Student: The target is a DUF4325 domain-containing protein from Bacteroides stercoris: MNKINNIIDLEDYRSQIGSVKSKVFTGRDRGEDVRNKSQLNDLFEHFDKVKLIIPKDIYSITPSFLEELFRNVVQKYGRSIIEQKLELETNGYDLQGPLDEAVERILQNKTGLDK

The starting binder is this minibinder: MDDDEFSEDERFAEALIIRLQLVIRRMRENGDPDEVKRMQKIFIRFLRRALRAMDQAEYRRRQERRR

Here is the predicted structure of the unmutated complex.
Amino acid sequence: MNKINNIIDLEDYRSQIGSVKSKVFTGRDRGEDVRNKSQLNDLFEHFDKVKLIIPKDIYSITPSFLEELFRNVVQKYGRSIIEQKLELETNGYDLQGPLDEAVERILQNKTGLDK
Amino acid sequence: MDDDEFSEDERFAEALIIRLQLVIRRMRENGDPDEVKRMQKIFIRFLRRALRAMDQAEYRRRQERRR
């Protein structure tokens, strides 16, 4: 089913054990899963802006999660796609450090000559 | 090529974090609000540091395997 708006609200993608939703986003599997379920790649192709919302109660979002979440669009379009299309509603979470790290990791693999 | 071991470790760590979230919730329900708020802030900072350290270690291990 195709997404009809340009918003990725991480509240919709928390992992859960029983009735308890996780307050962290960590790990490459989670990043890949959210990328697929949110249709992130398609949103970046079809909208001028894509908004990422971080829930208010998040404790941590790690670089590995963001790396896999943005891997395809950053590999295809470079850092500029983040600067030009990504809008953040962070609710006070300082995402910029982990996001910068994730982007650097993606670009290192692309330009590291696969050695 | 497949990093299932890393994924299992991170899933296990997240499950532990969710159990710790339950502990924090009980402290908030039963404790002095100001003391619990202070303790929660310290705990979250520690958790962030631990998760970033684990994340960095995983990244370094992946870089070693790519050589």
């Amino acid at each position: 089913m195709n997404k009809i708006n340009n918003i990725i609200d991480l509240e919709d993608y928390r992992s859960q054990i029983g009735s308890v939703k996780s307050k962290v986003f960590t790990g490459r599997d989670r990043g890949e899963d959210v990328r697929n379920k949110s249709q992130l790649n398609d949103l970046f192709e079809h909208f001028d802006k894509v908004k990422l919302i971080i829930p208010k109660d998040i404790y941590s979002i790690t670089p590995s999660f963001l790396e896999e979440l943005f891997r395809n669009v950053v590999q295809k379009y470079g850092r500029s796609i983040i600067e030009q299309k990504l809008e953040l509603e962070t609710n006070g979470y300082d995402l910029q450090g982990p996001l910068d790290e994730a982007v650097e990791r993606i670009l290192q693999n692309k330009t590291g000559l696969d050695k | 090529m497949d990093d299932d071991e890393f994924s299992e470790d991170e899933r296990f760590a997240e499950a532990l974090i969710i159990r710790l979230q339950l502990v924090i919730r009980r402290m908030r329900e039963n404790g002095d609000p100001d003391e619990v708020k202070r303790m929660q802030k310290i705990f979250i900072r520690f958790l962030r540091r631990a998760l970033r350290a684990m994340d960095q270690a995983e990244y370094r291990r992946r870089q070693e395997r790519r050589r």

Where do they meet?

Tutor: The binder's first helix lies along the target's Ser15 to Arg30 stretch, much of it loop. Its second helix meets the target's Tyr59, Thr62 to Ser64, Arg28 and Arg105. All structures and binding effects here are computed, with no experimental test behind them.

Student: Taking the starting binder as the working design, is valine in place of Glu14 harmful or helpful to the complex?

Tutor: Very harmful, by prediction. Glu14, in the first helix, hydrogen-bonds to the target's Ser15. Valine's side chain cannot, and this candidate has no reliable modelled placement on the target.

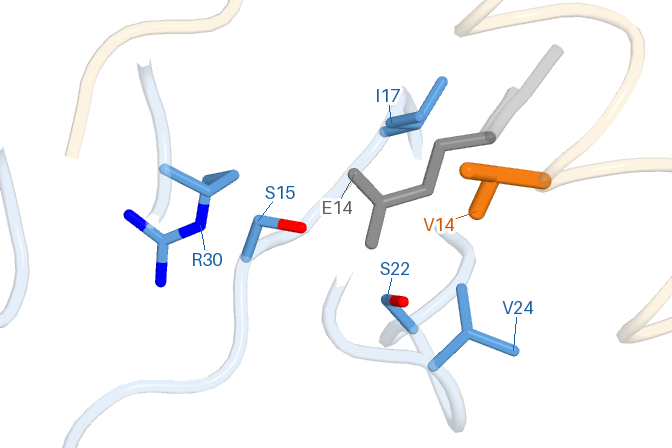
Valine in place of Glu14 near the target's Ser15 and Ser22, with the old side chain gray, the new one orange and target residues blue. The close-ups each come from a single predicted structure, whose polar contacts are dashed; the discussion ignores those that don't recur across predictions.

Student: Does tyrosine in place of Ile44 weaken binding?

Tutor: Yes, it is predicted to. Both side chains pack against the target's Tyr59 from the second helix, so the contacts leave the loss unexplained.

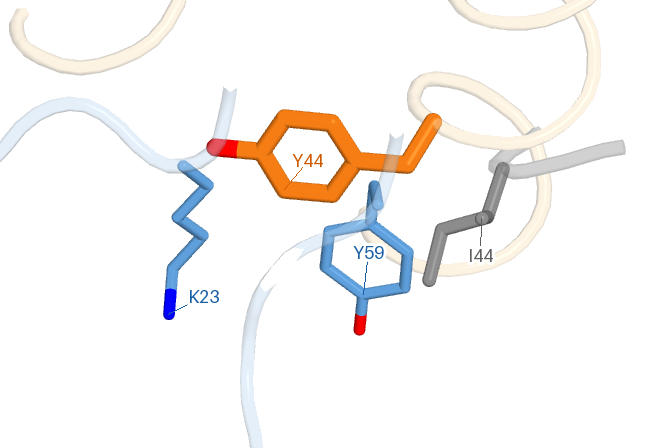
Tyrosine in place of Ile44, with the target's Lys23 and Tyr59.

Student: Is lysine in place of Arg52 an improvement?

Tutor: No, it is predicted to be on par. Arg52 rests against the target's Pro63, while lysine finds no lasting partner. The binder's Arg66 gains a hydrogen bond to the target's Asn109, perhaps compensating.

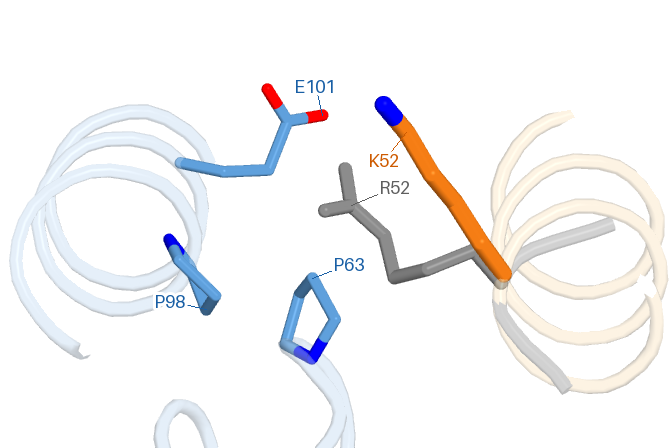
Lysine in place of Arg52, with the target's Pro63, Pro98 and Glu101.

Student: Does arginine in place of Ile44 harm or help?

Tutor: Neither; it models as roughly neutral. Arginine still packs on the target's Tyr59, probably using its long hydrocarbon stem. Size alone therefore seems not to be tyrosine's problem here.

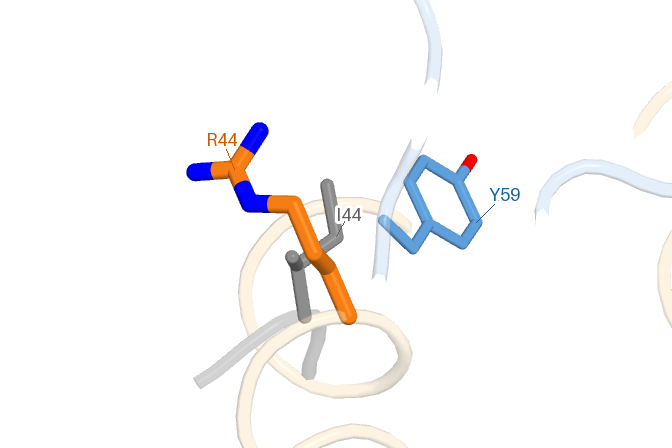
Arginine in place of Ile44, beside the target's Tyr59.

Student: Is the binder weaker with valine in place of Ala15?

Tutor: No, predicted binding is essentially unchanged. Alanine only grazes the target's Ile17, and the larger valine packs against it. The binder's Glu10 meanwhile loses its hydrogen bond to the backbone of the target's Arg28, which may cancel any gain.

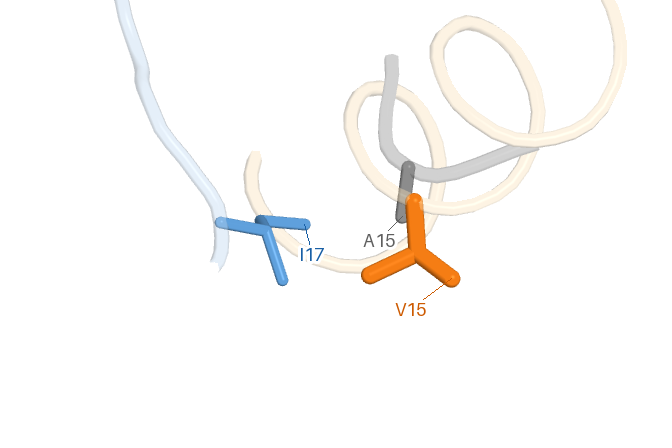
Valine in place of Ala15, beside the target's Ile17.

Student: Does alanine in place of Leu51 improve on the working design?

Tutor: No, it is a predicted step backward. Leucine reaches from the second helix to the target's Val24, whereas alanine just brushes Ser60 and Thr62. New polar contacts elsewhere apparently cannot replace that hydrophobic packing.

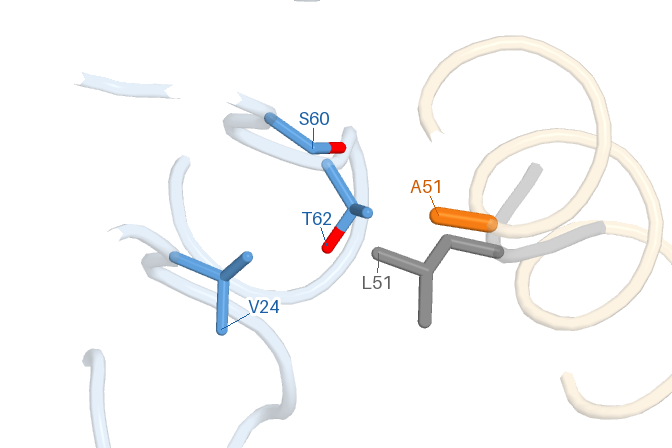
Alanine in place of Leu51, with the target's Val24, Ser60 and Thr62.

Student: Is histidine in place of the binder's Tyr59 harmful or helpful?

Tutor: Helpful, according to the prediction, and this candidate becomes the working design. Tyrosine packs on the target's Arg105 and hydrogen-bonds to Gln108. Histidine keeps only the packing, and the bond from the binder's Glu14 to the target's Ser15 goes too. The smaller ring may fit better, but the contacts do not account for the gain.

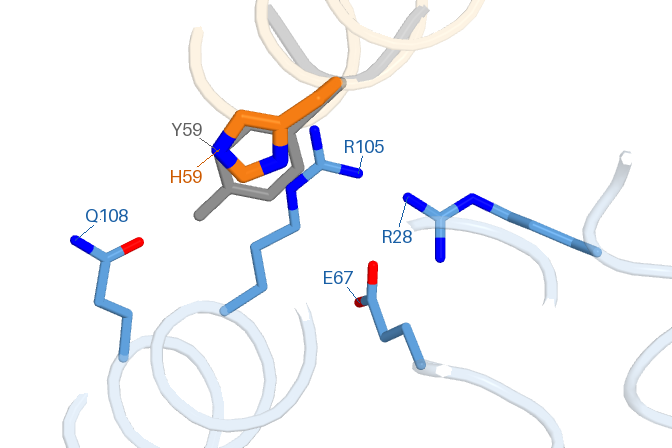
Histidine in place of the binder's Tyr59, with the target's Arg105 and Gln108.

Student: Does serine in place of Arg62 make a weaker binder?

Tutor: Yes, weaker in the model. Arg62 sits near the target's positive Arg28 and Arg71, but it also packs on Arg28. Serine hardly reaches that residue, and the binder's Glu58 stops packing there as well. The packing probably outweighs the repulsion.

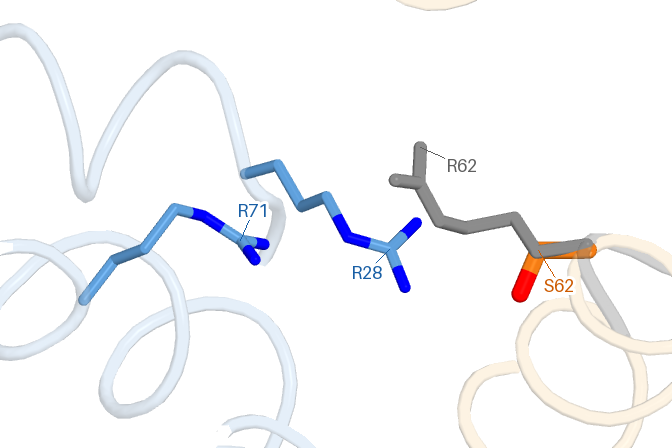
Serine in place of Arg62, with the target's Arg28 and Arg71.

Student: Is aspartate in place of Glu10 an improvement?

Tutor: No, the prediction is a setback. Glu10 packs on the target's Gly27 and Asp29 and hydrogen-bonds to the backbone from Arg28 to Arg30. Aspartate, one carbon shorter, seems unable to reach, and retains only the unfavorable closeness to Asp29's negative charge.

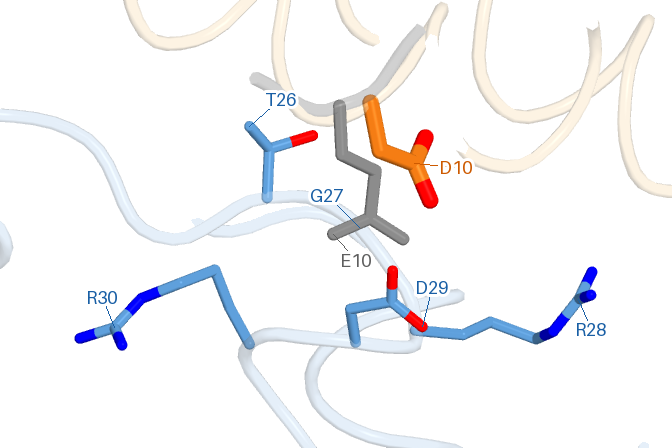
Aspartate in place of Glu10, with the target's Thr26 through Arg30.

Student: Does glutamine in place of the binder's Ile17 hurt or help?

Tutor: It is predicted to help, and joins His59 in the working design. Isoleucine packs on the target's Val24. Glutamine keeps that contact, adds Ser22 and hydrogen-bonds to the backbone of Lys23, so its amide plausibly suits this loop's exposed backbone. Nearby contacts rearrange: the binder's Ala13 now meets the target's Thr26 and Glu14 bonds to Ser15 and Ser22, while the binder's Gln21 gives up its own bond to the Lys23 backbone.

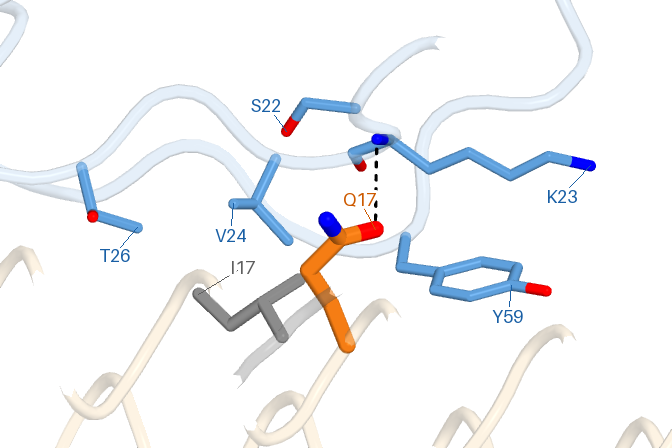
Glutamine in place of the binder's Ile17, with the target's Ser22, Lys23 and Val24.

Student: Does leucine in place of Phe6 weaken binding?

Tutor: No, computed binding stays about level. Phenylalanine has no persistent target contact and leucine merely skims the target's Asp29, suggesting a peripheral position.

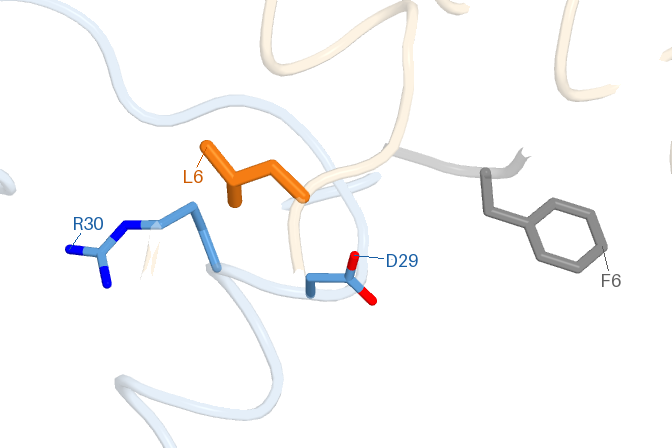
Leucine in place of Phe6 near the target's Asp29 and Arg30, with the old binder laid onto the new pose.

Student: Is isoleucine in place of Glu14 an improvement?

Tutor: No, it is a large predicted step backward. Isoleucine cannot reproduce glutamate's hydrogen bonds to the target's Ser15 and Ser22. As with valine, no dependable bound arrangement emerges.

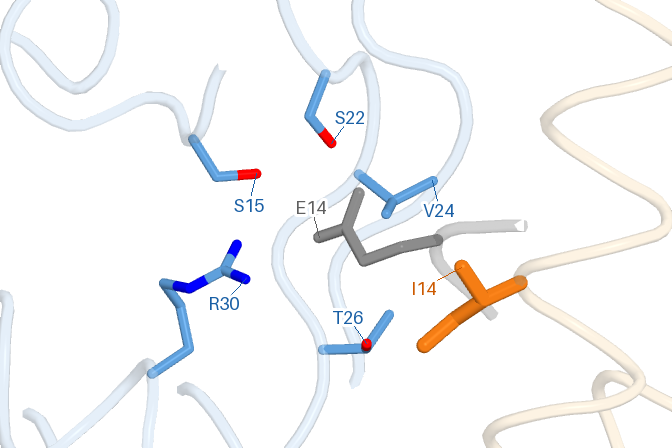
Isoleucine in place of Glu14 near the target's Ser15 and Ser22, with the variant laid onto the earlier design's pose.

Student: Is leucine in place of Gln17 harmful or helpful?

Tutor: Severely harmful in the prediction. Glutamine's contacts with the target's Ser22, Lys23 and Val24 vanish, as do Ala13's packing and Glu14's bond to the target's Ser15. Isoleucine does pack from this position in the starting binder, so shape probably matters alongside the missing amide.

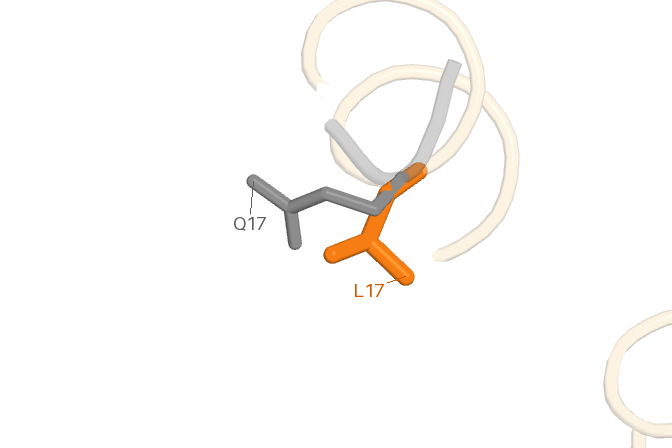
Leucine in place of Gln17, with the old binder laid onto the new pose and no target residue close enough to draw.

Student: Does methionine in place of Leu47 make the binder weaker?

Tutor: Yes, it is expected to. Both pack on the target's Tyr59, and the binder's Arg48 even gains a hydrogen bond to the backbone of the target's Ile58. Methionine's flexibility may carry a cost, though the contacts reveal no cause.

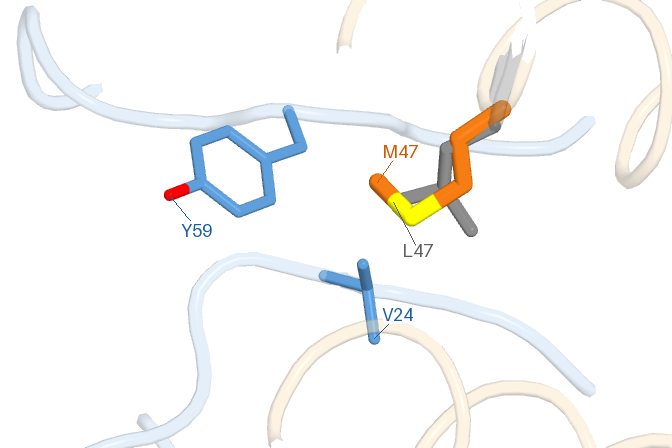
Methionine in place of Leu47, with the target's Val24 and Tyr59.

Student: Does histidine in place of Leu20 improve on the working design?

Tutor: No, it models as far worse. Leucine packs on the target's Tyr59 from the first helix, while histidine scarcely touches it, and the binder's Gln21 loses contact with that ring too. A rigid, polar side chain seems ill suited to this hydrophobic cluster.

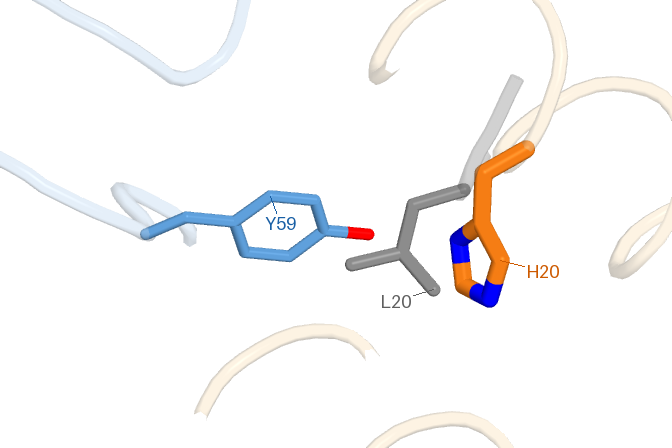
Histidine in place of Leu20, beside the target's Tyr59.

Student: Is threonine in place of Asp2 harmful or helpful?

Tutor: Neither; the predicted effect is about neutral. The position lies in a loop at the start of the binder, where neither residue steadily engages the target.

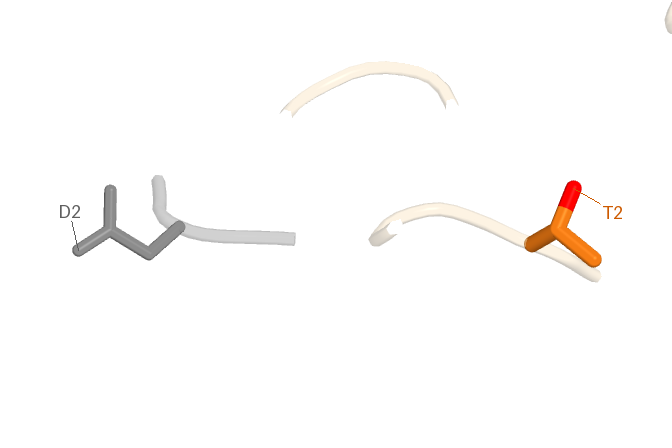
Threonine in place of Asp2, with the old binder laid onto the new pose and no target residue near enough to show.

Student: Does tyrosine in place of Glu14 weaken binding?

Tutor: Yes, greatly, by prediction. Tyrosine still hydrogen-bonds to the target's Ser15, adds backbone bonds there and at Gln16, and packs on Ser15, Ile17 and Ser22. But the binder shifts, pulling its Ala13 off the target's Thr26 and its Gln17 off Val24. Together with valine and isoleucine, this suggests the site needs glutamate's slender shape and charged tip, beyond simply a hydrogen bond.

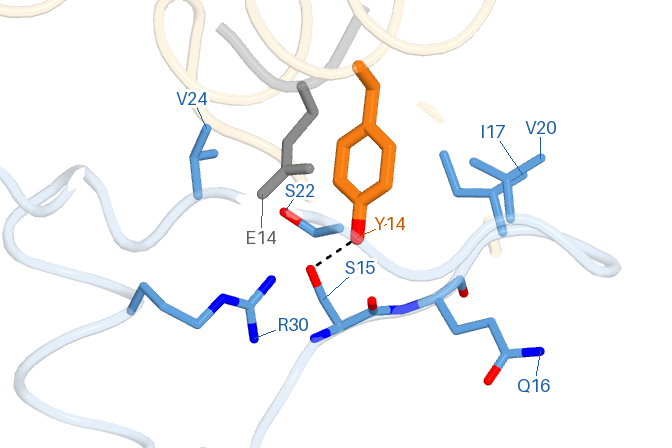
Tyrosine in place of Glu14, with the target's Ser15, Gln16, Ile17 and Ser22.

Student: Is asparagine in place of Asp55 an improvement?

Tutor: No, it is a major predicted setback. From the second helix, aspartate packs along the target's Thr62 to Ser64, hydrogen-bonds to Ser64's backbone and side chain, and forms a salt bridge with Arg105. Asparagine loses the Ser64 packing and backbone bond, and the salt bridge becomes an ordinary hydrogen bond. Their shapes are so similar that the lost charge is the likely cause.

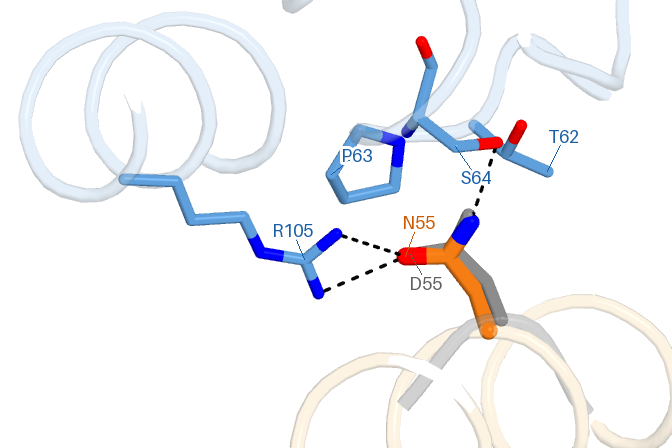
Asparagine in place of Asp55, with the target's Thr62, Pro63, Ser64 and Arg105.

Student: Which design is best overall?

Tutor: The one carrying Gln17 and His59, predicted to bind far better than the start, with a confidently modelled interface: MDDDEFSEDERFAEALQIRLQLVIRRMRENGDPDEVKRMQKIFIRFLRRALRAMDQAEHRRRQERRR

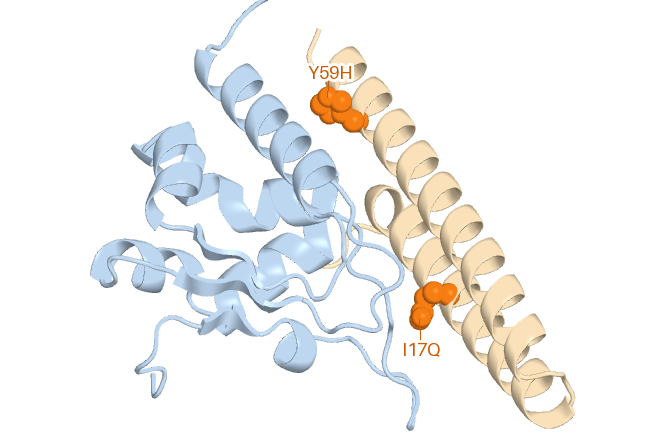
The final complex, with the target pale blue, the binder pale orange and side chains that differ from the start as orange spheres.

Student: What does this target want from a binder?

Tutor: On the first helix, the predictions favor Glu14 facing the target's Ser15 and Ser22, Gln17 bonding to its Lys23 backbone, and Glu10 reaching the backbone around its Arg30. On the second, they favor a negative Asp55 by the target's Ser64 and Arg105, histidine over tyrosine at position 59, and the long Arg62 against the target's Arg28. Leucine is preferred at binder positions 20 and 47, against the target's Tyr59, and over alanine at 51.

Binder positions 2, 6, 15 and 52 tolerate the substitutions tried, and 44 accepts arginine but not tyrosine. The predictions argue most strongly against hydrophobic or aromatic residues at 14, leucine at 17, histidine at 20 and neutralizing Asp55. They also discourage shortening Glu10, Leu51 or Arg62.